Interviewer: The target is an AAA domain-containing protein from the Telluria group, with this sequence: MAKAKKKSSEAAVFIYGPRGVGKTKNAEALMAHYGKSQALDYDHDTKPIPQDAIIFLLEPNPNFPRAIKFEDAMREAGLVE

The starting nanobody, numbered sequentially along its chain, is: QVQLVESGGGLVQPGGSLRLSCVASGFTISNYTMNWFRQAPGKEREFVAGVSPGGSRTYYADSVKGRFTVSRDDAKNTVYLQMNSLKPEDTGVYYCKRARSNEGPYLWGQGTQVTVSS

In silico complex, binder last:
């Protein structure tokens, strides 16, 4: 089956939050919720963004307007109320 | 119509083992990542383990890695959690969860109680 090419915002899941909010600690659970196989920190030098990844941002970024706030992702994944 | 039903919980001594089952009805699990969570009284719900479609990826919380094994049997529409080397801190209600997909909201089971006590 050929996979349709998806935009980075639809294929990869972007989650933003400052350092120390628990992104790394919760990466495994977030990957399990969003069905992703890796979690990466955003780097401006990043090649094409892998579709199978969660991409962590430190702050909102206009290039990724559909990025999810870390607290909202945690709530959706069932990790907080 | 759709539901997840967990079973296999019980009272077990520290160091013991239990195998939990989660049977899905009203849908087939084949295309979903299936997850286990747990919650002890007075504590937040925490992720335990998950398994992707086809079983190609498994996910584990650090606290259970090496002791718990998640698996699936799509022919039986069932997900399993093998829990070995159980500790009192593993006590809680264990929930099966269908992870979010393109078409549907997530789905929780009703839970099964696991108590690890001497």
């Amino acid at each position: 089956m050929a996979k349709a090419k998806k935009k980075s915002s639809e294929a990869a899941v972007f989650i933003y939050g400052p350092r120390g909010v628990g992104k790394t600690k919760n990466a495994e659970a977030l990957m399990a919720h969003y069905g992703k196989s890796q979690a990466l920190d955003y780097d401006h030098d990043t090649k094409p963004i892998p579709q199978d990844a969660i991409i962590f941002l430190l702050e909102p970024n206009p290039n990724f307007p559909r990025a999810i706030k870390f607290e909202d992702a945690m709530r959706e994944a069932g990790l907080v109320e | 119509q759709v539901q997840l039903v967990e079973s296999g919980g019980g009272l077990v001594q520290p160091g013991g083992s239990l195998r939990l089952s989660c049977v899905a009805s009203g849908f087939t699990i084949s295309n979903y990542t299936m997850n286990w969570f747990r919650q002890a009284p007075g504590k937040e719900r925490e992720f335990v383990a998950g398994v992707s479609p086809g079983g190609s990826r498994t996910y584990y919380a650090d606290s259970v890695k090496g002791r718990f094994t998640v698996s699936r049997d799509d022919a039986k529409n069932t997900v399993y959690l093998q829990m070995n080397s159980l500790k009192p801190e593993d006590t809680g209600v264990y929930y099966c969860k269908r992870a979010r997909s393109n078409e549907g909201p997530y789905l929780w089971g009703q839970g099964t109680q696991v108590t690890v006590s001497s």

Designer: All structures and outcomes here are computed rather than measured, and each effect comes from comparing predicted interfaces.

Interviewer: What does N35F+R57S do?

Designer: It comes out far behind in the prediction. The binder's Asn35, in CDR1, only grazes the target's Ala32 and His33, while Arg57, in CDR2, lies against the target's Ser37 and hydrogen-bonds to its backbone. The variant has no reliable placement. Phenylalanine may be too bulky, or serine too short.

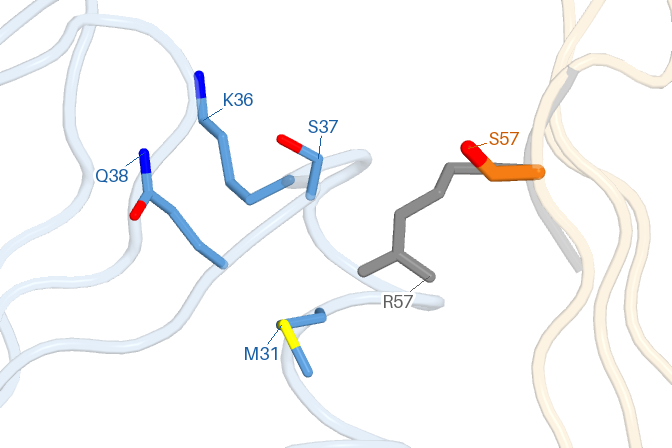
R57S on the template's pose near the target's Met31, Lys36 and Ser37, with the old side chain gray, the new one orange and target residues blue. Dashes in these pictures mark polar contacts in a single prediction; the description keeps to bonds found in a majority of the models.

Interviewer: And R57L+Y59Q?

Designer: That is predicted to weaken binding greatly, leaving the docking uncertain. The binder's Tyr59, also in CDR2, rests against the target's Glu28, Met31 and Ala32 and hydrogen-bonds to the Lys36 backbone. Glutamine lacks that broad ring, and leucine cannot make Arg57's hydrogen bond. Either loss could matter.

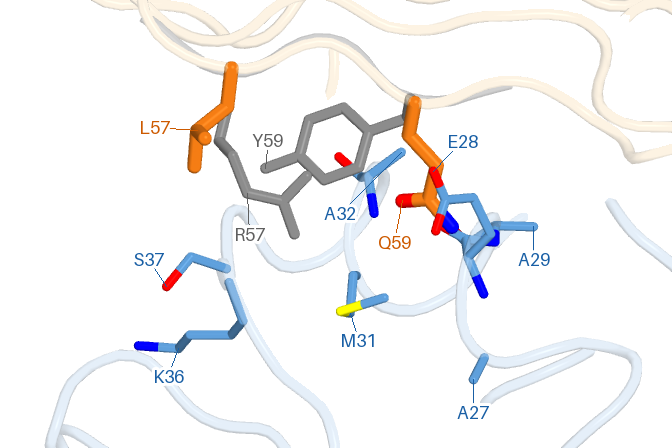
R57L+Y59Q on the template's pose, near the target's Glu28, Met31, Ala32, Lys36 and Ser37.

Interviewer: What about Y106N, in CDR3?

Designer: It comes out ahead in the prediction and becomes the template. The tyrosine only brushes the target's Glu76, whereas asparagine hydrogen-bonds to that residue's backbone. A compact polar side chain seems better suited to this helix end.

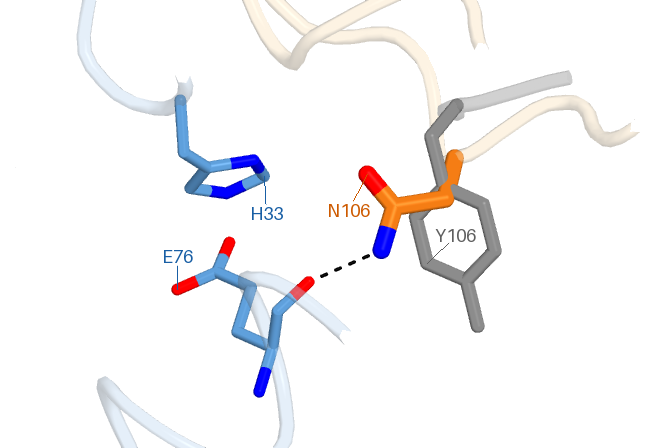
Y106N with the target's His33 and Glu76.

Interviewer: How does Y59H+R100Y compare?

Designer: It falls far behind in the prediction, with no dependable arrangement. The binder's Arg100, in CDR3, lies against the target's His33 and Tyr34 and forms a salt bridge with Glu76, which tyrosine cannot do. Histidine keeps a ring at 59 but has less reach. Their effects can't be separated.

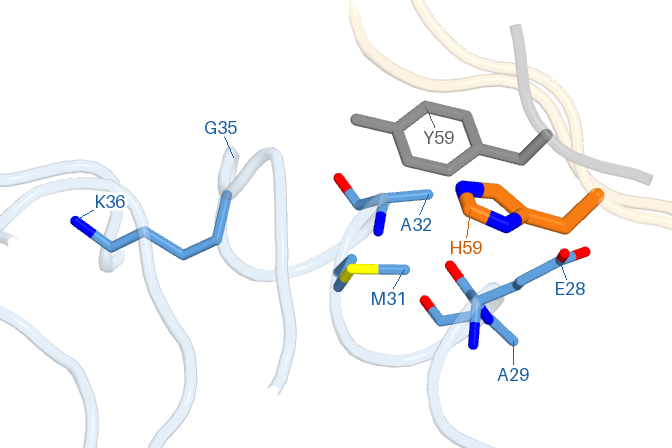
Y59H with the target's Glu28, Met31, Ala32 and Lys36.

Interviewer: And R57Y+R100K?

Designer: Predicted binding weakens sharply, and the complex is unresolved. In this template Arg57 also forms a salt bridge with the target's Glu28, which tyrosine would forfeit. Lysine keeps the charge at 100 but lacks arginine's flat tip, which may help it lie against the target's rings.

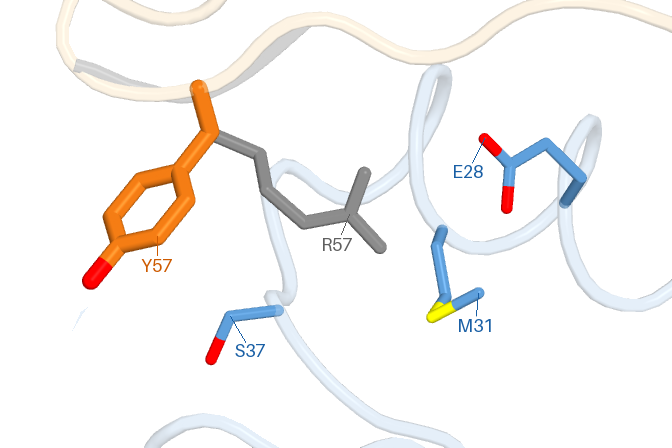
R57Y on the template's pose, near the target's Glu28, Met31 and Ser37.

Interviewer: What happens with S101N+N106K?

Designer: It comes out behind in the prediction. In CDR3, the new Asn101 gains only a glancing contact with the target's Glu76, while Lys106 loses the bond to its backbone. Elsewhere, the binder's Asn35 loses contact with the target's Ala32, Arg57 its salt bridge to Glu28, and Lys97 its hydrogen bond to His33. That suggests a wider shift in fit.

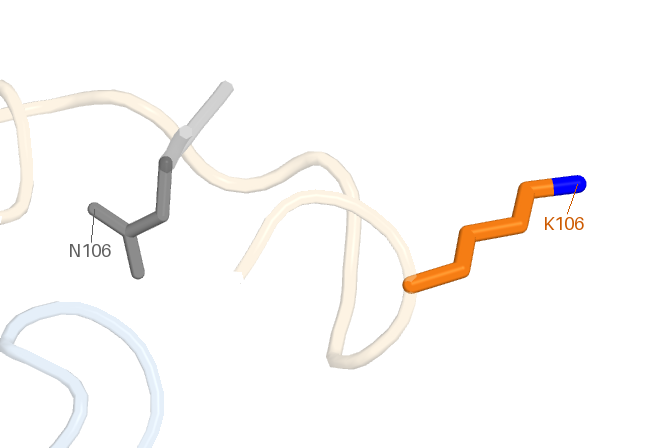
N106K, with the old binder laid onto the new pose.

Interviewer: What does Y59G do alone?

Designer: It is predicted to weaken binding severely. Glycine removes the side chain that covers the target's Glu28, Met31 and Ala32 and reaches the Lys36 backbone, and no trustworthy placement remains. Since this is a single change, it points to Tyr59 as an anchor.

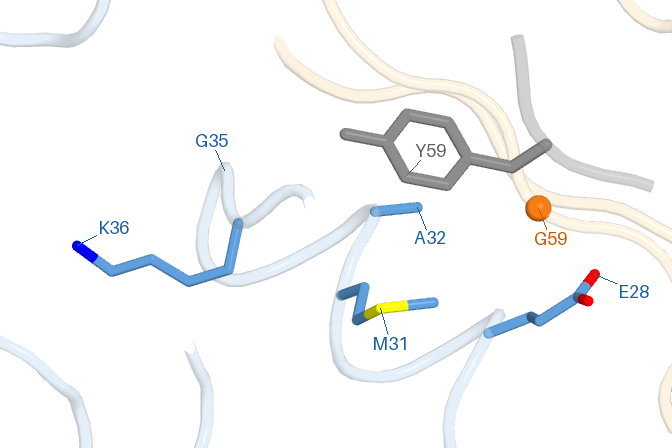
Y59G with the target's Glu28, Met31, Ala32 and Lys36.

Interviewer: And N35D+T58A?

Designer: The pair lands far behind in the prediction, without a clear docking. The binder's Asn35 sits against the target's Ala32, while Thr58, in CDR2, just skims Glu28. Aspartate has asparagine's shape but would put a charge in close quarters. That is a plausible cause, though not an isolated one.

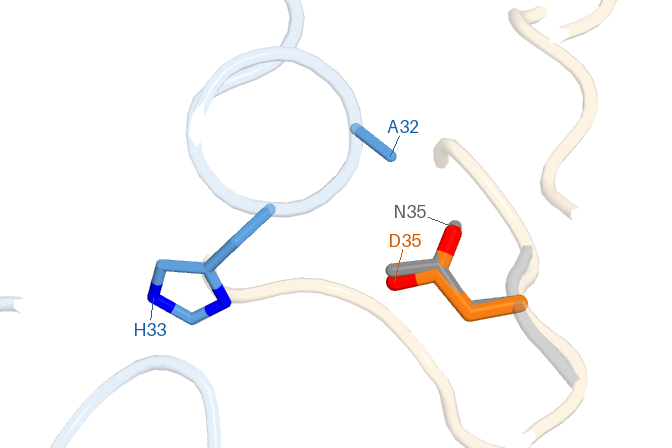
N35D on the template's pose, near the target's Ala32 and His33.

Interviewer: How about T33I+G54D?

Designer: This is predicted to strengthen binding, and both changes enter the template. In CDR1, Thr33 only grazes the target's Ala32 and Gly35, whereas isoleucine settles against Gly35. A larger nonpolar side chain may suit the space glycine leaves open. Position 54, in CDR2, makes no lasting contact before or after, though it could still contribute. The gain comes despite Arg100 losing its salt bridge to the target's Glu76.

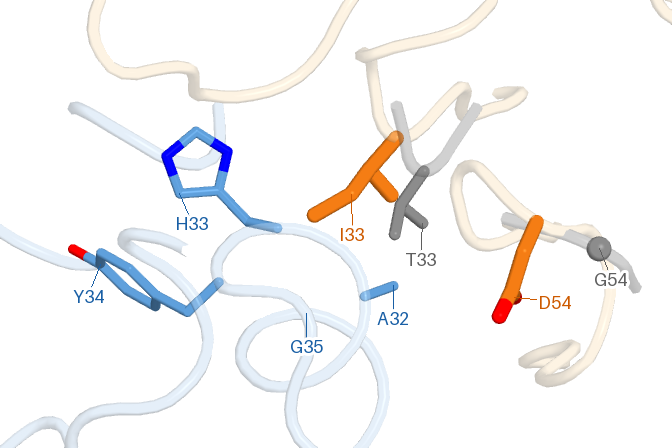
T33I+G54D with the target's Ala32, His33, Tyr34 and Gly35.

Interviewer: What about I33G+K97D?

Designer: The prediction puts it far behind, with the binder's position uncertain. Glycine gives up the packing against the target's Gly35. Lys97, at the base of CDR3, hydrogen-bonds to the target's His33 and the Ala77 backbone. Aspartate is shorter, oppositely charged and unable to donate those bonds, so both changes are suspects.

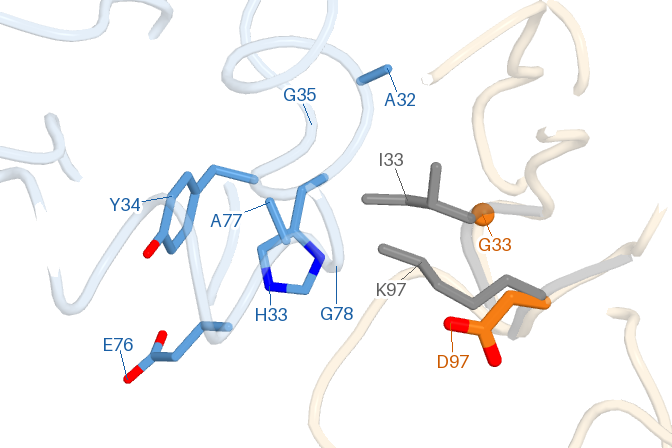
I33G+K97D on the template's pose, near the target's His33, Gly35 and Ala77.

Interviewer: And I33T+R57E?

Designer: Modelled binding is much weaker, and no convincing complex forms. Threonine replaces the isoleucine touching the target's Gly35, but earlier templates dock with threonine there, so suspicion leans toward glutamate. Arg57 now only rests against the target's Ser37, so charge reversal may matter more than that contact.

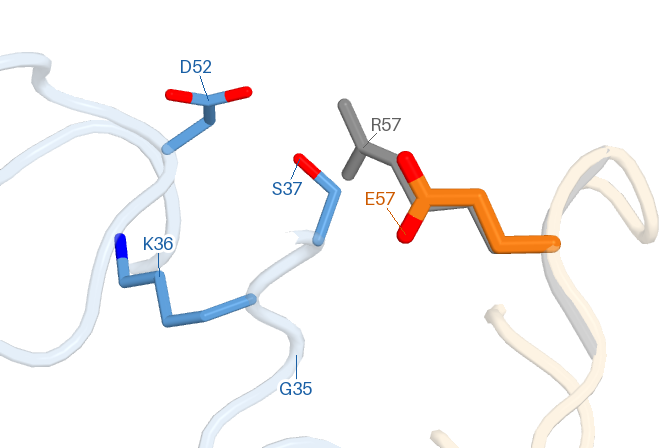
R57E on the template's pose, near the target's Lys36, Ser37 and Asp52.

Interviewer: How does R57Y+Y59M fare?

Designer: It trails far behind in the prediction and finds no settled position. Tyrosine replaces the arginine beside the target's Ser37. Methionine could offer a nonpolar surface to the target's Met31 and Ala32, but has neither Tyr59's ring nor its hydroxyl for the Lys36 backbone.

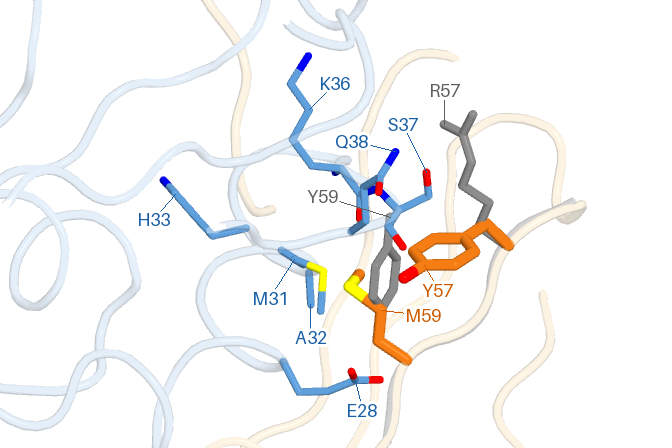
R57Y+Y59M on the template's pose, near the target's Met31, Ala32, Lys36 and Ser37.

Interviewer: What does Y32D+E103R do?

Designer: It comes out ahead in the prediction, and the template takes both changes. Glu103, in CDR3, has no consistent contact, but arginine lies against the target's Ile68 and Glu76 and forms a salt bridge with the latter. Replacing a like charge with an opposite one probably helps. The binder's position 32, in CDR1, stays off the target either way, so its share is unknown.

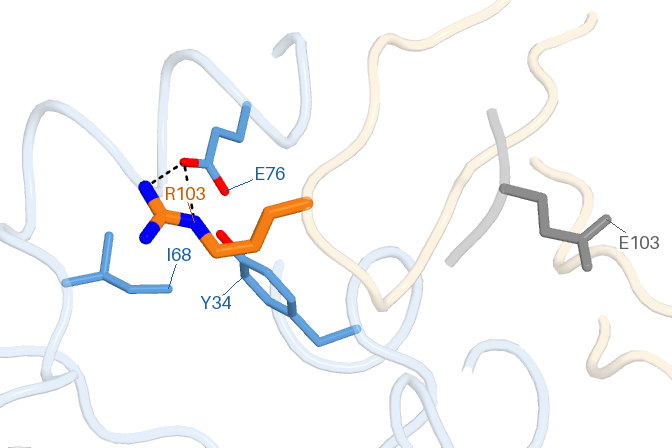
E103R near the target's Tyr34, Ile68 and Glu76, with the old binder laid onto the new pose.

Interviewer: And T58V?

Designer: It comes out about level in the prediction, so the template keeps threonine. The two side chains are similar in shape and both just skim the target's Glu28. The hydroxyl appears to add little.

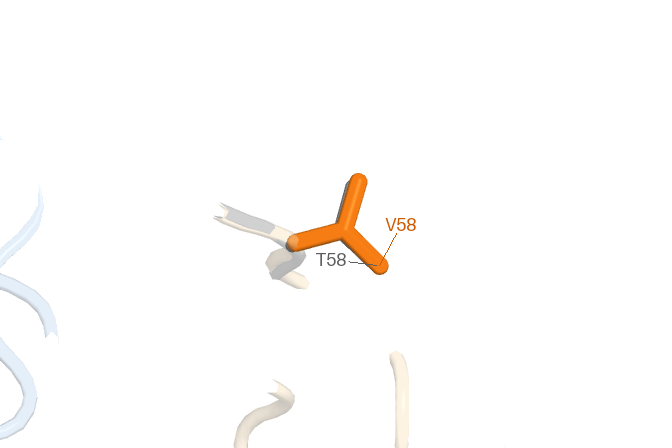
T58V in close-up.

Interviewer: What about N35Y?

Designer: A large loss of binding is predicted, with no reliable docking. In this template the binder's Asn35 nestles against the target's Ala32 and hydrogen-bonds to its backbone. Tyrosine probably cannot fit that space or reproduce the bond.

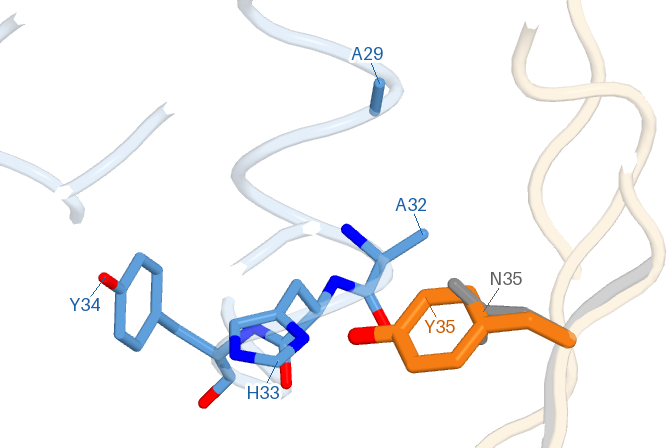
N35Y on the template's pose, near the target's Ala29, Ala32 and His33.

Interviewer: And S101V+N102G?

Designer: Together they come out far behind in the prediction, and the placement becomes doubtful. The binder's Ser101 now touches the target's Tyr34, and Asn102 touches Lys7. Branched valine may crowd the former, while glycine drops the side chain meeting the latter and may loosen CDR3.

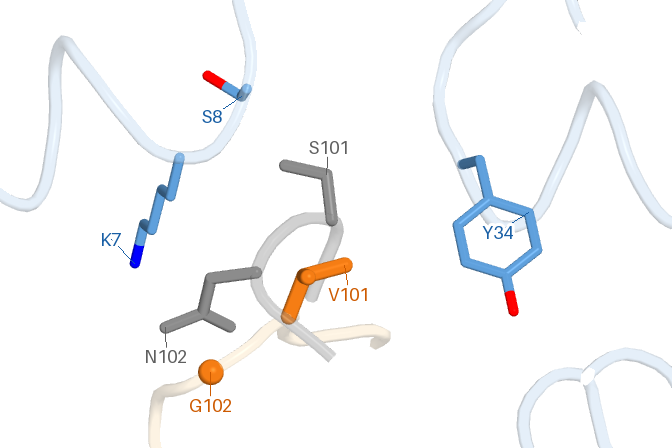
S101V+N102G on the template's pose, near the target's Lys7, Ser8 and Tyr34.

Interviewer: What happens with Y59E?

Designer: It is predicted to weaken binding greatly, leaving no clear complex. Glutamate lacks the ring covering the target's Met31 and Ala32, cannot donate a bond to the Lys36 backbone, and brings negative charge toward Glu28. As with glycine, losing tyrosine's shape and hydroxyl may be enough.

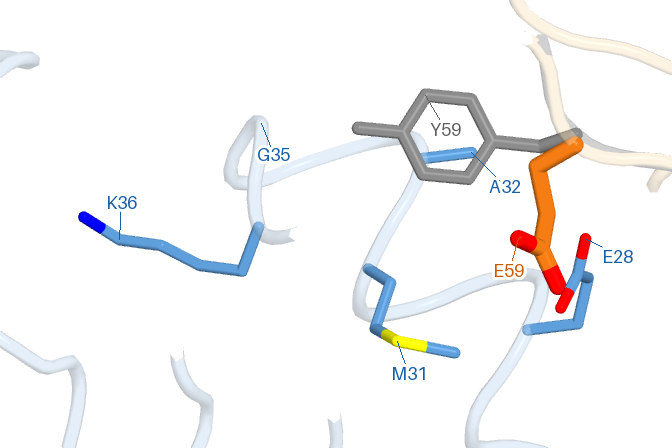
Y59E on the template's pose, near the target's Glu28, Met31, Ala32 and Lys36.

Interviewer: And N35L+K97F?

Designer: That finishes far behind in the prediction, again without a dependable placement. Leucine cannot make Asn35's hydrogen bond to the target's Ala32 backbone, nor phenylalanine Lys97's bonds to His33 and Ala77. Nonpolar bulk seems a poor substitute, though either change could be responsible.

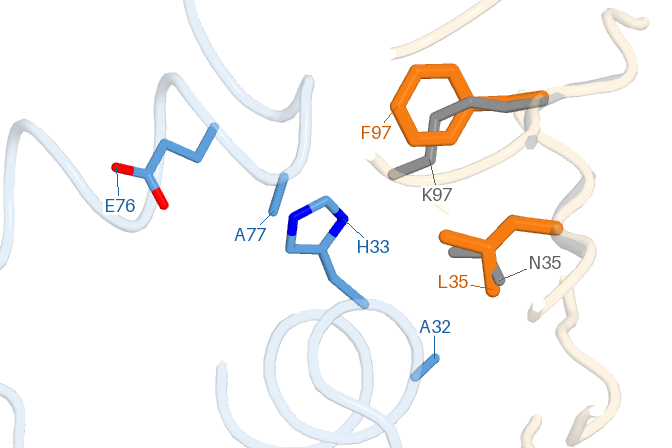
N35L+K97F on the template's pose, near the target's Ala32, His33 and Ala77.

Interviewer: Which design is best overall?

Designer: The one carrying Y32D+T33I+G54D+E103R+Y106N. It comes out far ahead of the start in the prediction, with a confidently modelled interface. Its sequence is: QVQLVESGGGLVQPGGSLRLSCVASGFTISNDIMNWFRQAPGKEREFVAGVSPDGSRTYYADSVKGRFTVSRDDAKNTVYLQMNSLKPEDTGVYYCKRARSNRGPNLWGQGTQVTVSS

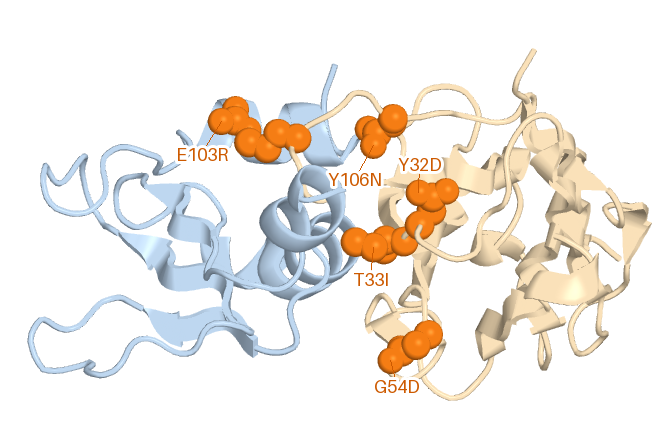
The whole final complex, with the target pale blue, the binder pale orange and side chains that differ from the start as orange spheres.

Interviewer: So what does this target want from a binder?

Designer: The predictions favor aromatic cover for the target's helix around Ala32, from the binder's Tyr59 and framework Phe47, with the Tyr60 backbone bonding to Glu28. Framework Phe37 and Trp108 cover the target's Gly78 and Leu79, although these framework residues go unvaried.

They also favor hydrogen-bond donors facing the target's backbone: Tyr59 to Lys36, compact Asn35 to Ala32, long Lys97 to Ala77, and Asn106 to Glu76. Arg103 supplies positive charge for Glu76, and Ile33 a nonpolar surface for Gly35, though each arrives with a second change.

The clearest things to avoid are replacing Tyr59 and putting a bulky ring at 35. Changes to the binder's Arg57, Lys97, Arg100, Ser101 and Asn102 also fare poorly in the predictions, but only in pairs, so keeping them is a precaution. The favored designs preserve that core and add contacts from positions that make few or none.